# A nanobody against a Pseudomonas calcium-binding protein

An aspartate on one strand of this Pseudomonas calcium-binding protein offers a binder both its backbone and its acidic side chain, right beside a patch of nonpolar residues. The starting design, a 126-residue nanobody, reaches it with its third binding loop, CDR3. All structures and binding outcomes here are computed estimates, untested by experiment.

Target sequence: MATINGNNNANTLTGGAPADTLNGQGGNDTLDGGAGNDLLIGGRGNDTYRFGLGYGADVVDNSGGTNNDVDVIALISINASDIRLYRIGNDLVLTLLASGETLTVSQYFLDADHAIDRTSELNLPIDNR

Starting nanobody: QVQLVESGGGSVQAGGSLRLSCAASGNIDSIRILGWFRQAPGKEREGVAALRIGLGSTYYADSVKGRFTVSLDNAKNTVYLQMNSLKPEDTALYYCAAGEVFPLSGTLSPEVYDYWGQGTQVTVSA

In silico complex, binder last:
């Protein structure tokens, strides 16, 4: 288990095979936990969290940003039809259907900008209807 | 590669309605976010509405809330923008956009969008 810290500049943080903690701090960061069950903390700035097959069960803590931040998940070689989205408590859980691996966005639904129309189910990918 | 083709633009009097369409084709399986942007002459392109794939949630610029509705027809791979109670200040070239990243925030920011249509003109007369 390693803790990998960035600084207030744009950083690219890459974990290894073990469970790692990646903390981008400030700046526009790219966080790639690699294999293992990783904790990804973007911090302030526009952050990119990478995820795909073989990445294990990762957790994103995107609480350090502001209303104006542009934070994204980059799904690597994963089609929209290959995933399922769940709400568990206030967490958003993205599940890869082929492997059961997950990316959990901690407390995603506490942010007012993430409100879901209560009549909407978490929808299937665009090509599954 | 994803291609986006807008249609449905035109001229309408204030208070009227239009529905814009955006047909998506190509490698659309990678798309996570769909959005509508607009650019009036001499102004910067601004985000109008967005729809998150999978979650189905929508987001709107304050200037259009309650008047515009974004929706998706999965069977036709077509996203719509229903524009009601149109005002002259809605006059602009409207662009459809699609992104491959899954946005956690900044859904109306152009930087989360990878593919753009050519635009369809909407003109609202007083």
């Amino acid at each position: 288990m390693a803790t990998i810290n960035g600084n207030n500049n744009a950083n690219t943080l890459t974990g290894g095979a073990p469970a790692d903690t990646l903390n981008g701090q400030g700046g526009n960061d790219t966080l790639d936990g690699g294999a293992g069950n990783d904790l990804l903390i973007g911090g302030r700035g526009n952050d990119t969290y990478r995820f795909g097959l073989g990445y294990g069960a990762d957790v994103v803590d995107n609480s350090g940003g502001t209303n104006n931040d542009v934070d994204v998940i980059a799904l690597i070689s994963i089609n929209a039809s290959d995933i399922r989205l769940y709400r568990i408590g206030n967490d958003l859980v993205l599940t890869l259907l082929a492997s059961g691996e997950t990316l959990t966005v901690s407390q995603y639904f506490l942010d007012a900008d993430h409100a879901i129309d209560r009549t909407s189910e978490l929808n299937l990918p665009i090509d599954n209807r | 590669q994803v291609q986006l083709v807008e249609s449905g633009g035109g001229s309408v009097q204030a208070g009227g309605s239009l529905r814009l369409s955006c047909a998506a084709s190509g490698n659309i399986d990678s798309i996570r976010i769909l959005g509508w942007f607009r650019q009036a002459p001499g102004k910067e392109r601004e985000g109008v509405a967005a729809l998150r794939i999978g979650l189905g949630s929508t987001y709107y610029a304050d200037s259009v809330k309650g008047r515009f509705t974004v929706s998706l027809d999965n069977a036709k791979n077509t996203v719509y923008l229903q524009m009601n109670s149109l005002k002259p200040e809605d006059t602009a070239l409207y662009y459809c956009a699609a992104g491959e990243v899954f946005p956690l925030s900044g859904t109306l920011s152009p930087e989360v969008y990878d593919y753009w249509g050519q635009g369809t003109q909407v003109t609202v007369s007083a």

Numbering is sequential along each chain and follows no antibody scheme. The aspartate is target Asp71, hydrogen-bonded to binder Leu104 and Ser105. Binder Phe102 pairs with the backbone of target Ile73, while CDR1 sits near target Ala80 and CDR2 near target Leu85.

All edits are to the binder. Each mutant is compared with the parent sequence, meaning the best design so far.

## The far end of CDR3

What is the expected binding outcome of V112F?

Result: Binding is predicted to diminish. Binder Val112 only grazes target Val70 and Val72, and with phenylalanine the complex cannot be modelled reliably. The ring may be too bulky here.

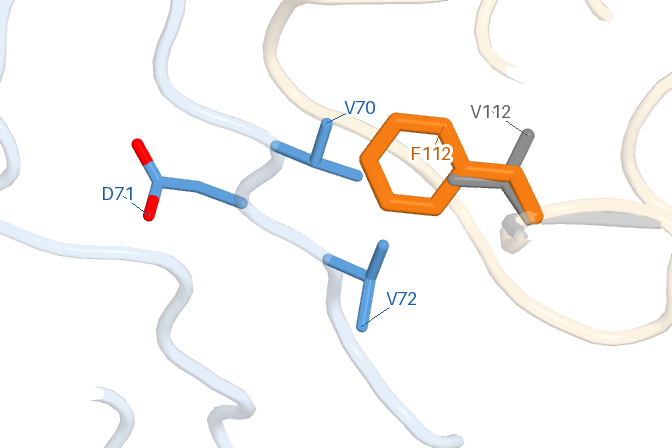
V112F overlaid on the parent's pose, with the old side chain gray, the new one orange and target Val70, Asp71 and Val72 blue. In every panel, a dashed line is a polar contact in that particular model; the discussion ignores those that don't recur across predictions.

Can the S109G mutant out-bind the parent sequence?

Result: No, it is predicted to fall short. Binder Ser109 brushes target Val70, and the glycine version finds no dependable pose. So faint a contact explains little, though glycine could loosen the loop.

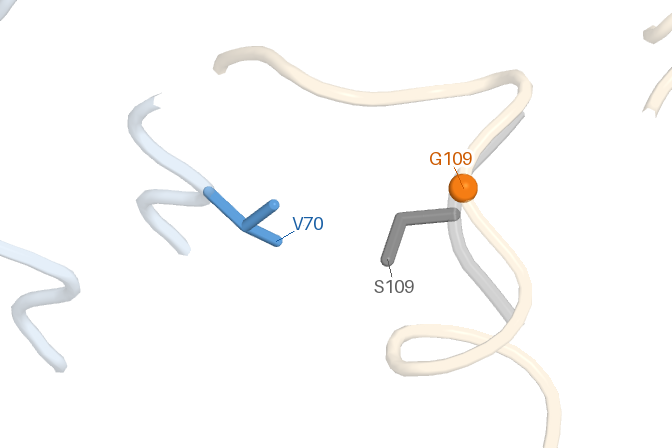
S109G beside target Val70.

## Across the three binding loops

What happens to binding when the nanobody carries I31D+L55G?

Result: Predicted binding deteriorates. Binder Ile31 in CDR1 lightly touches target Ala80, and binder Leu55 in CDR2 rests against target Leu85 and Leu122. The mutant's placement is uncertain. Both edits remove nonpolar surface, and this pair cannot show which matters.

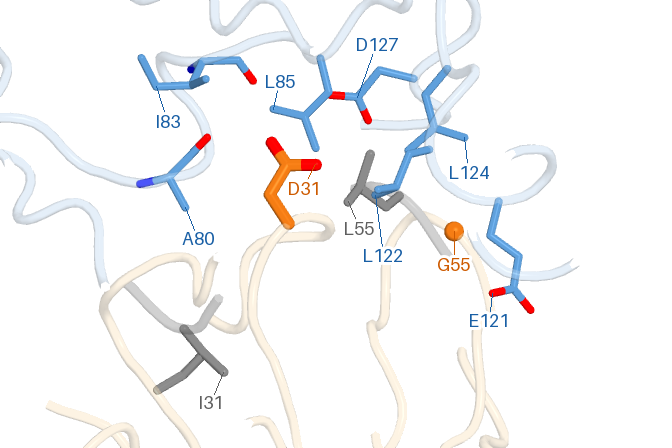
I31D+L55G with target Ala80, Ile83, Leu85 and Leu122.

How is I53T expected to affect binding?

Result: Modelled binding weakens. Binder Ile53 in CDR2 makes only glancing contact with target Leu85, yet the smaller, polar threonine leaves no convincing complex. The isoleucine may help shape its own loop.

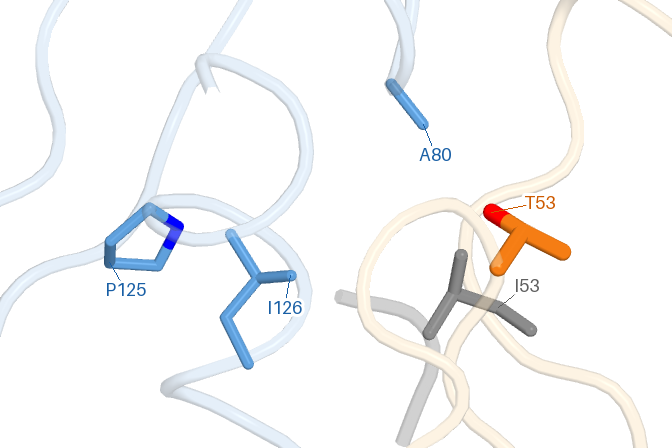
I53T near target Ala80, Pro125 and Ile126.

Can L104Y+V112S out-bind the parent sequence?

Result: No, weaker binding is predicted. Binder Leu104 nestles among target Tyr49, Asn62, Asp71, Ile73, Val105 and Tyr108, whereas binder Val112 is peripheral. No reliable pose emerges. Tyrosine could overfill the leucine's pocket, but the serine may share the blame.

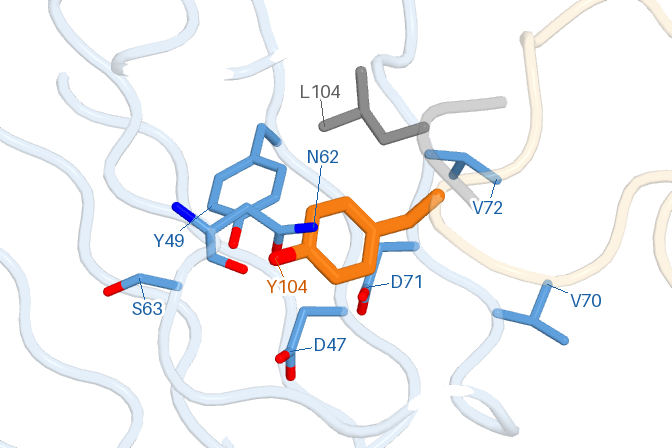
L104Y overlaid on the parent's pose, with target Tyr49, Asn62 and Asp71.

What happens to binding with I28M+G54R?

Result: It is predicted to deteriorate. Binder Ile28 has no lasting target contact, and binder Gly54 skims target Leu85. The mutant cannot be placed with confidence. A long, charged arginine may suit that nonpolar surface poorly, although its effect is not isolated.

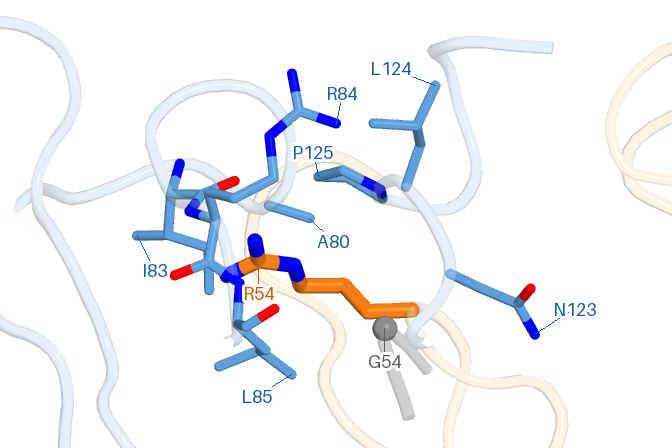
G54R overlaid on the parent's pose, with target Ile83, Arg84 and Leu85.

What is the expected outcome of S57V?

Result: Binding probably diminishes, according to the model. Binder Ser57 in CDR2 just reaches target Ala115. Valine replaces its hydroxyl with nonpolar bulk and leaves the pose unresolved, which that faint contact does not explain.

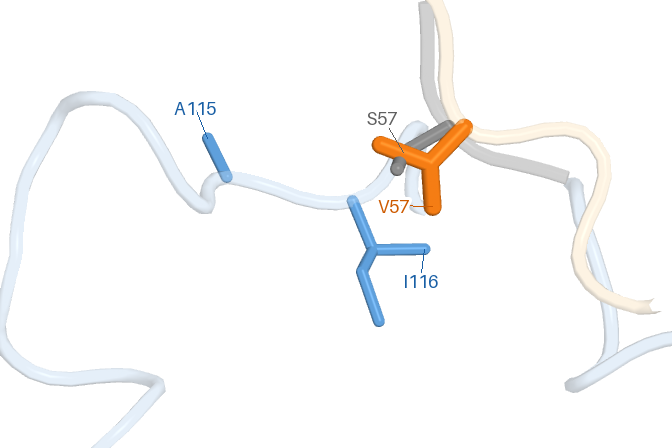
S57V overlaid on the parent's pose, with target Ala115 and Ile116.

Can Y59F+G106W out-bind the parent sequence?

Result: No, it falls short in the prediction. Binder Tyr59 in CDR2 grazes target Asp113, and binder Gly106 in CDR3 grazes target Asp69 and Val70. No trustworthy pose forms, and either the lost hydroxyl or the added rigid ring could be responsible.

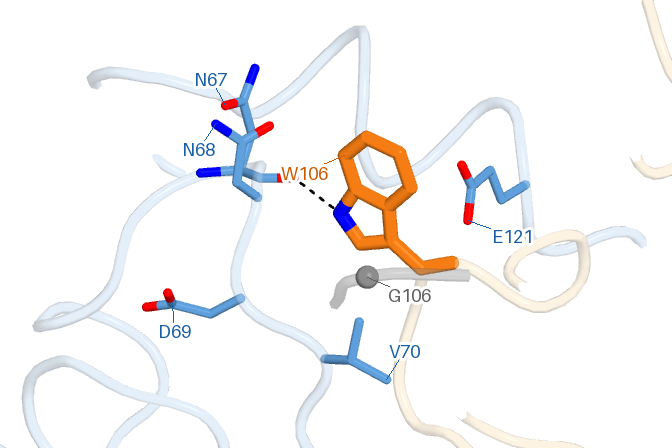
G106W with target Asn68, Asp69 and Val70.

What happens to binding with L55G alone?

Result: Computed binding deteriorates. Glycine removes the side chain that lies against target Leu85 and Leu122, and the nanobody has no clear placement. This edit is harmful even without I31D, suggesting that the leucine's packing helps hold CDR2 down.

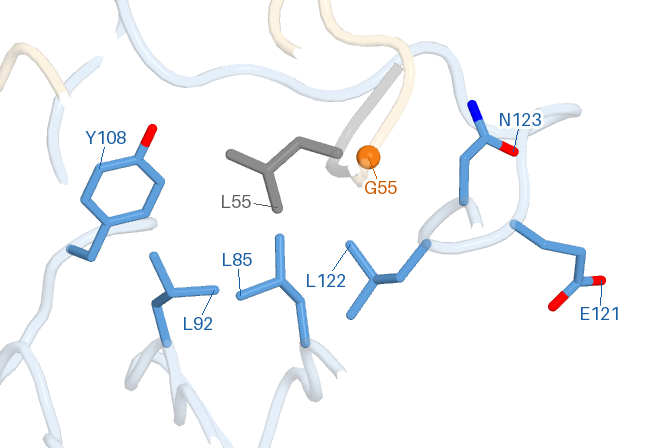
L55G overlaid on the parent's pose, with target Leu85, Leu92 and Leu122.

## The strand and the patch around target Ala80

What is the expected binding outcome of I28W+S105N?

Result: Binding is predicted to improve, and this mutant becomes the parent sequence. Binder Ser105 hydrogen-bonds to target Asp71 and the backbone of Asp69. Asparagine bonds to the side chain and backbone of target Asp71 and also packs against it.

Elsewhere, binder Gly54 gains a backbone bond to target Asn128 and binder Tyr59 settles against target Asp113, while binder Phe102 leaves target Leu85. Neither residue at binder position 28 touches the target steadily. The asparagine is therefore the more visible explanation, but neither edit is tested alone.

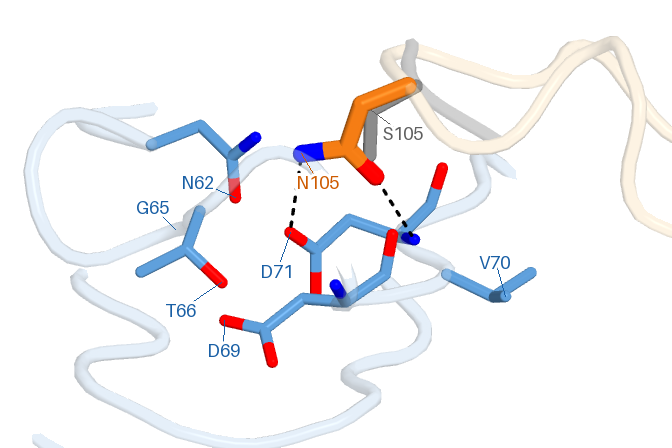
S105N with target Asn62, Asp69, Val70 and Asp71.

Can I53V+F102Y out-bind the parent sequence?

Result: No, it is predicted to fall far short. Binder Ile53 now has no stable target contact, while binder Phe102 lies against target Ile73 and Leu92. The mutant has no reliable pose. Burying a hydroxyl among nonpolar residues could be costly, though shortening residue 53 may also contribute.

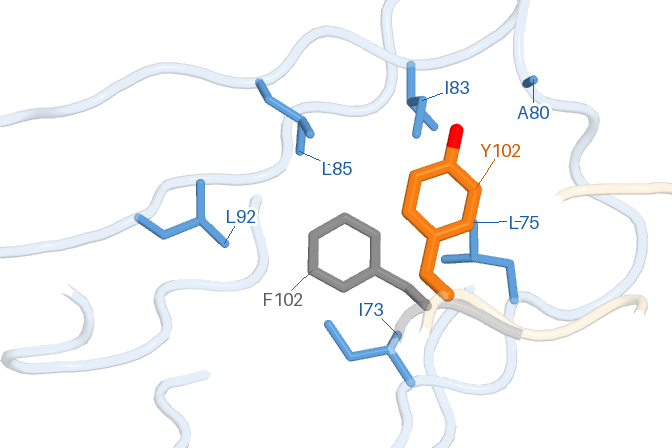
F102Y with target Ile73, Leu85 and Leu92.

What happens to binding when CDR1 carries R32Y?

Result: Predicted binding improves, and the edit is kept. In the parent, binder Arg32 packs only against target Ala80. Tyrosine covers target Leu75 too and hydrogen-bonds to the backbone of Ile78 and Ala80. A ring with a polar tip seems well matched to nonpolar side chains bordered by exposed backbone. Binder Phe102 also regains target Leu85, while binder Leu104 loses target Tyr108.

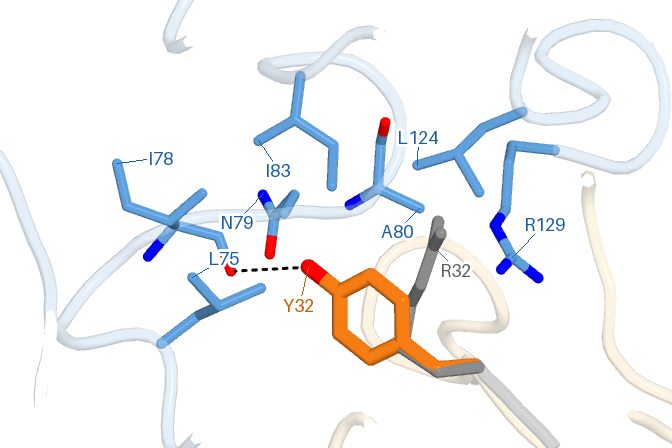
R32Y with target Leu75, Ile78, Asn79 and Ala80.

## CDR2 and the middle of CDR3

What is the expected binding outcome of G106R?

Result: Modelled binding improves, so the arginine is carried forward. Where glycine hardly meets the target, arginine lies along target Asn68 and Val70, and the pose shifts. Binder Arg52 gains a salt bridge and binder Tyr59 a hydrogen bond, both with target Glu121, and binder Tyr32 reaches target Ile83. Binder Asp29 gives up its bonds to target Ser81 and Arg129. The benefit may come from this rearrangement as much as from local packing.

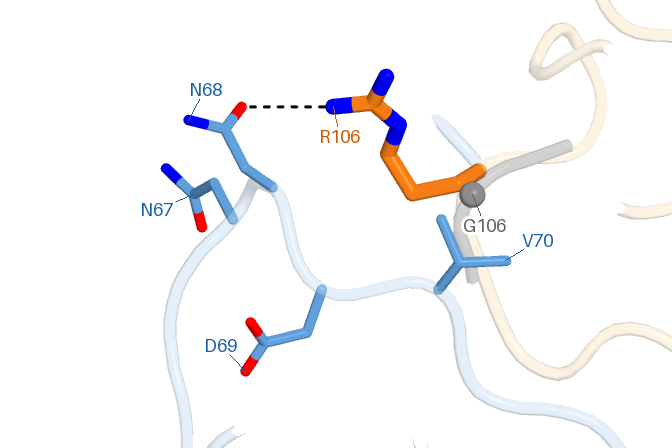
G106R with target Asn67, Asn68, Asp69 and Val70.

Can S57H+L104I out-bind the parent sequence?

Result: No, it is expected to bind less well. Binder residue 57 moves from target Glu121 to Asp117. Isoleucine at binder position 104 keeps much of the pocket and adds target Val72, but loses target Asn62 and a backbone bond to Arg118. Binder Arg52 and Tyr59 both release target Glu121, a plausible cost that either edit could cause.

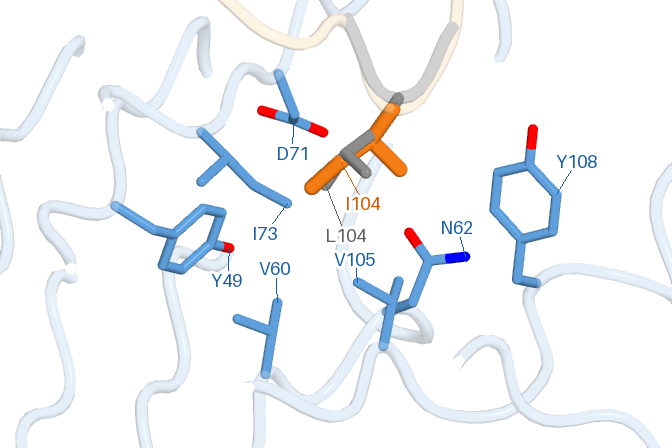
L104I with target Tyr49, Asn62, Asp71, Ile73 and Val105.

What happens to binding with G56A?

Result: It deteriorates in the model. Binder Gly56 makes no steady contact, and alanine merely brushes target Glu121. Binder Arg52 and Tyr59 again lose that glutamate, and binder Phe102 loses target Leu92. New CDR3 contacts with target Tyr108, Ile116 and Asp117 apparently do not compensate. The CDR2 turn may need glycine's backbone freedom.

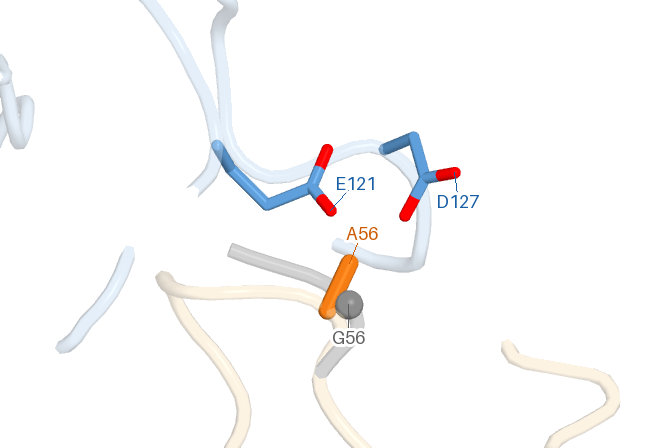
G56A near target Glu121 and Asp127.

What is the expected outcome of G54V+T107W?

Result: Binding is predicted to improve, and both edits join the parent sequence. Neither original residue holds a steady contact. Binder Val54 now fits against target Ala80, Ile83 and Leu85, and binder Trp107 against target Ile116. Binder Asn105 also reaches target Ile116, and binder Tyr32 bonds to the backbone of target Asn79. Both edits cover nonpolar surface, so the credit cannot be divided.

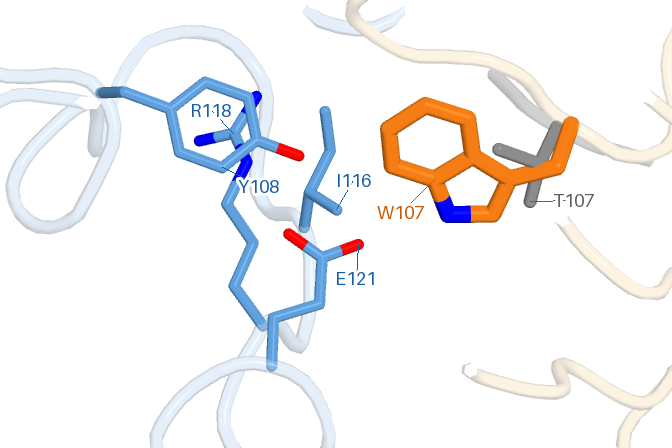
T107W with target Tyr108, Ile116, Arg118 and Glu121.

Can the reversion R106G out-bind the parent sequence?

Result: No, the prediction is roughly a tie, and the arginine stays. Glycine gives up the packing on target Asn68 and only skims Val70. Binder Asn105 picks up target Val70 while losing Asp69 and Ile116, and binder Leu55 loses target Leu124. The arginine's earlier benefit seems to depend on context, perhaps fading once binder Val54 and Trp107 are present.

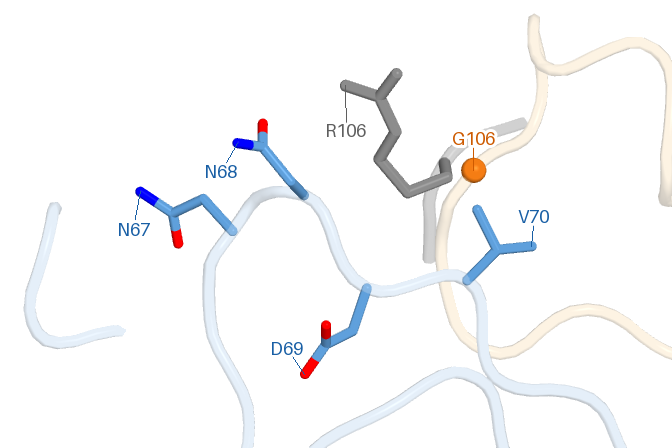
R106G with target Asn68, Asp69 and Val70.

What happens to binding with L104K+N105F?

Result: Predicted binding deteriorates sharply, with no credible pose. Lysine would put a charge in binder Leu104's largely nonpolar pocket. Phenylalanine cannot make the side-chain hydrogen bonds that binder Asn105 offers around target Asp71. Either change could undo this central anchor.

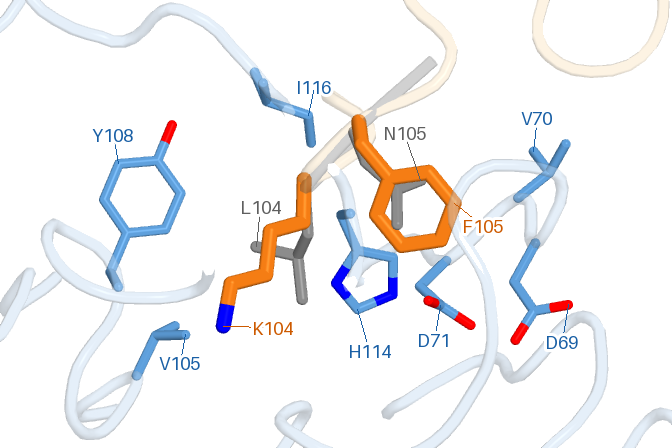
L104K+N105F overlaid on the parent's pose, with target Asp69, Asp71, Val105 and Tyr108.

## The whole interface

The best design carries I28W+R32Y+G54V+S105N+G106R+T107W. It is predicted to bind far better than the starting nanobody, and its interface is modelled with confidence.

Final nanobody: QVQLVESGGGSVQAGGSLRLSCAASGNWDSIYILGWFRQAPGKEREGVAALRIVLGSTYYADSVKGRFTVSLDNAKNTVYLQMNSLKPEDTALYYCAAGEVFPLNRWLSPEVYDYWGQGTQVTVSA

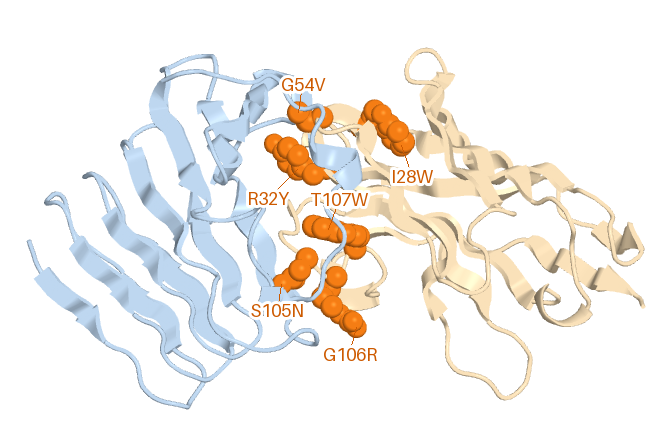
The final complex, with the target pale blue, the binder pale orange and the side chains that differ from the start shown as orange spheres.

The predictions favor a CDR3 that pairs with the target's backbone at Asp71 and Ile73. On the binder, that means phenylalanine at 102 against target Ile73, Leu85 and Leu92, leucine at 104 in the pocket by target Tyr49 and Val105, and a small hydrogen-bonding side chain such as asparagine at 105.

Around this core, they favor tyrosine at binder position 32 and nonpolar side chains at 54, 55 and 107, covering target Leu75, Ala80, Ile83, Leu85 and Ile116. Target Glu121 is best met by binder Arg52, Ser57 and Tyr59, with glycine kept at 56. In the final design, binder position 106 accepts either arginine or glycine.

The single edits to avoid are those that strip binder Leu55, enlarge Gly56 or Val112, or put threonine at 53, valine at 57 or glycine at 109. Replacing binder Phe102 or Leu104 also looks unfavorable, though that evidence comes only from paired edits.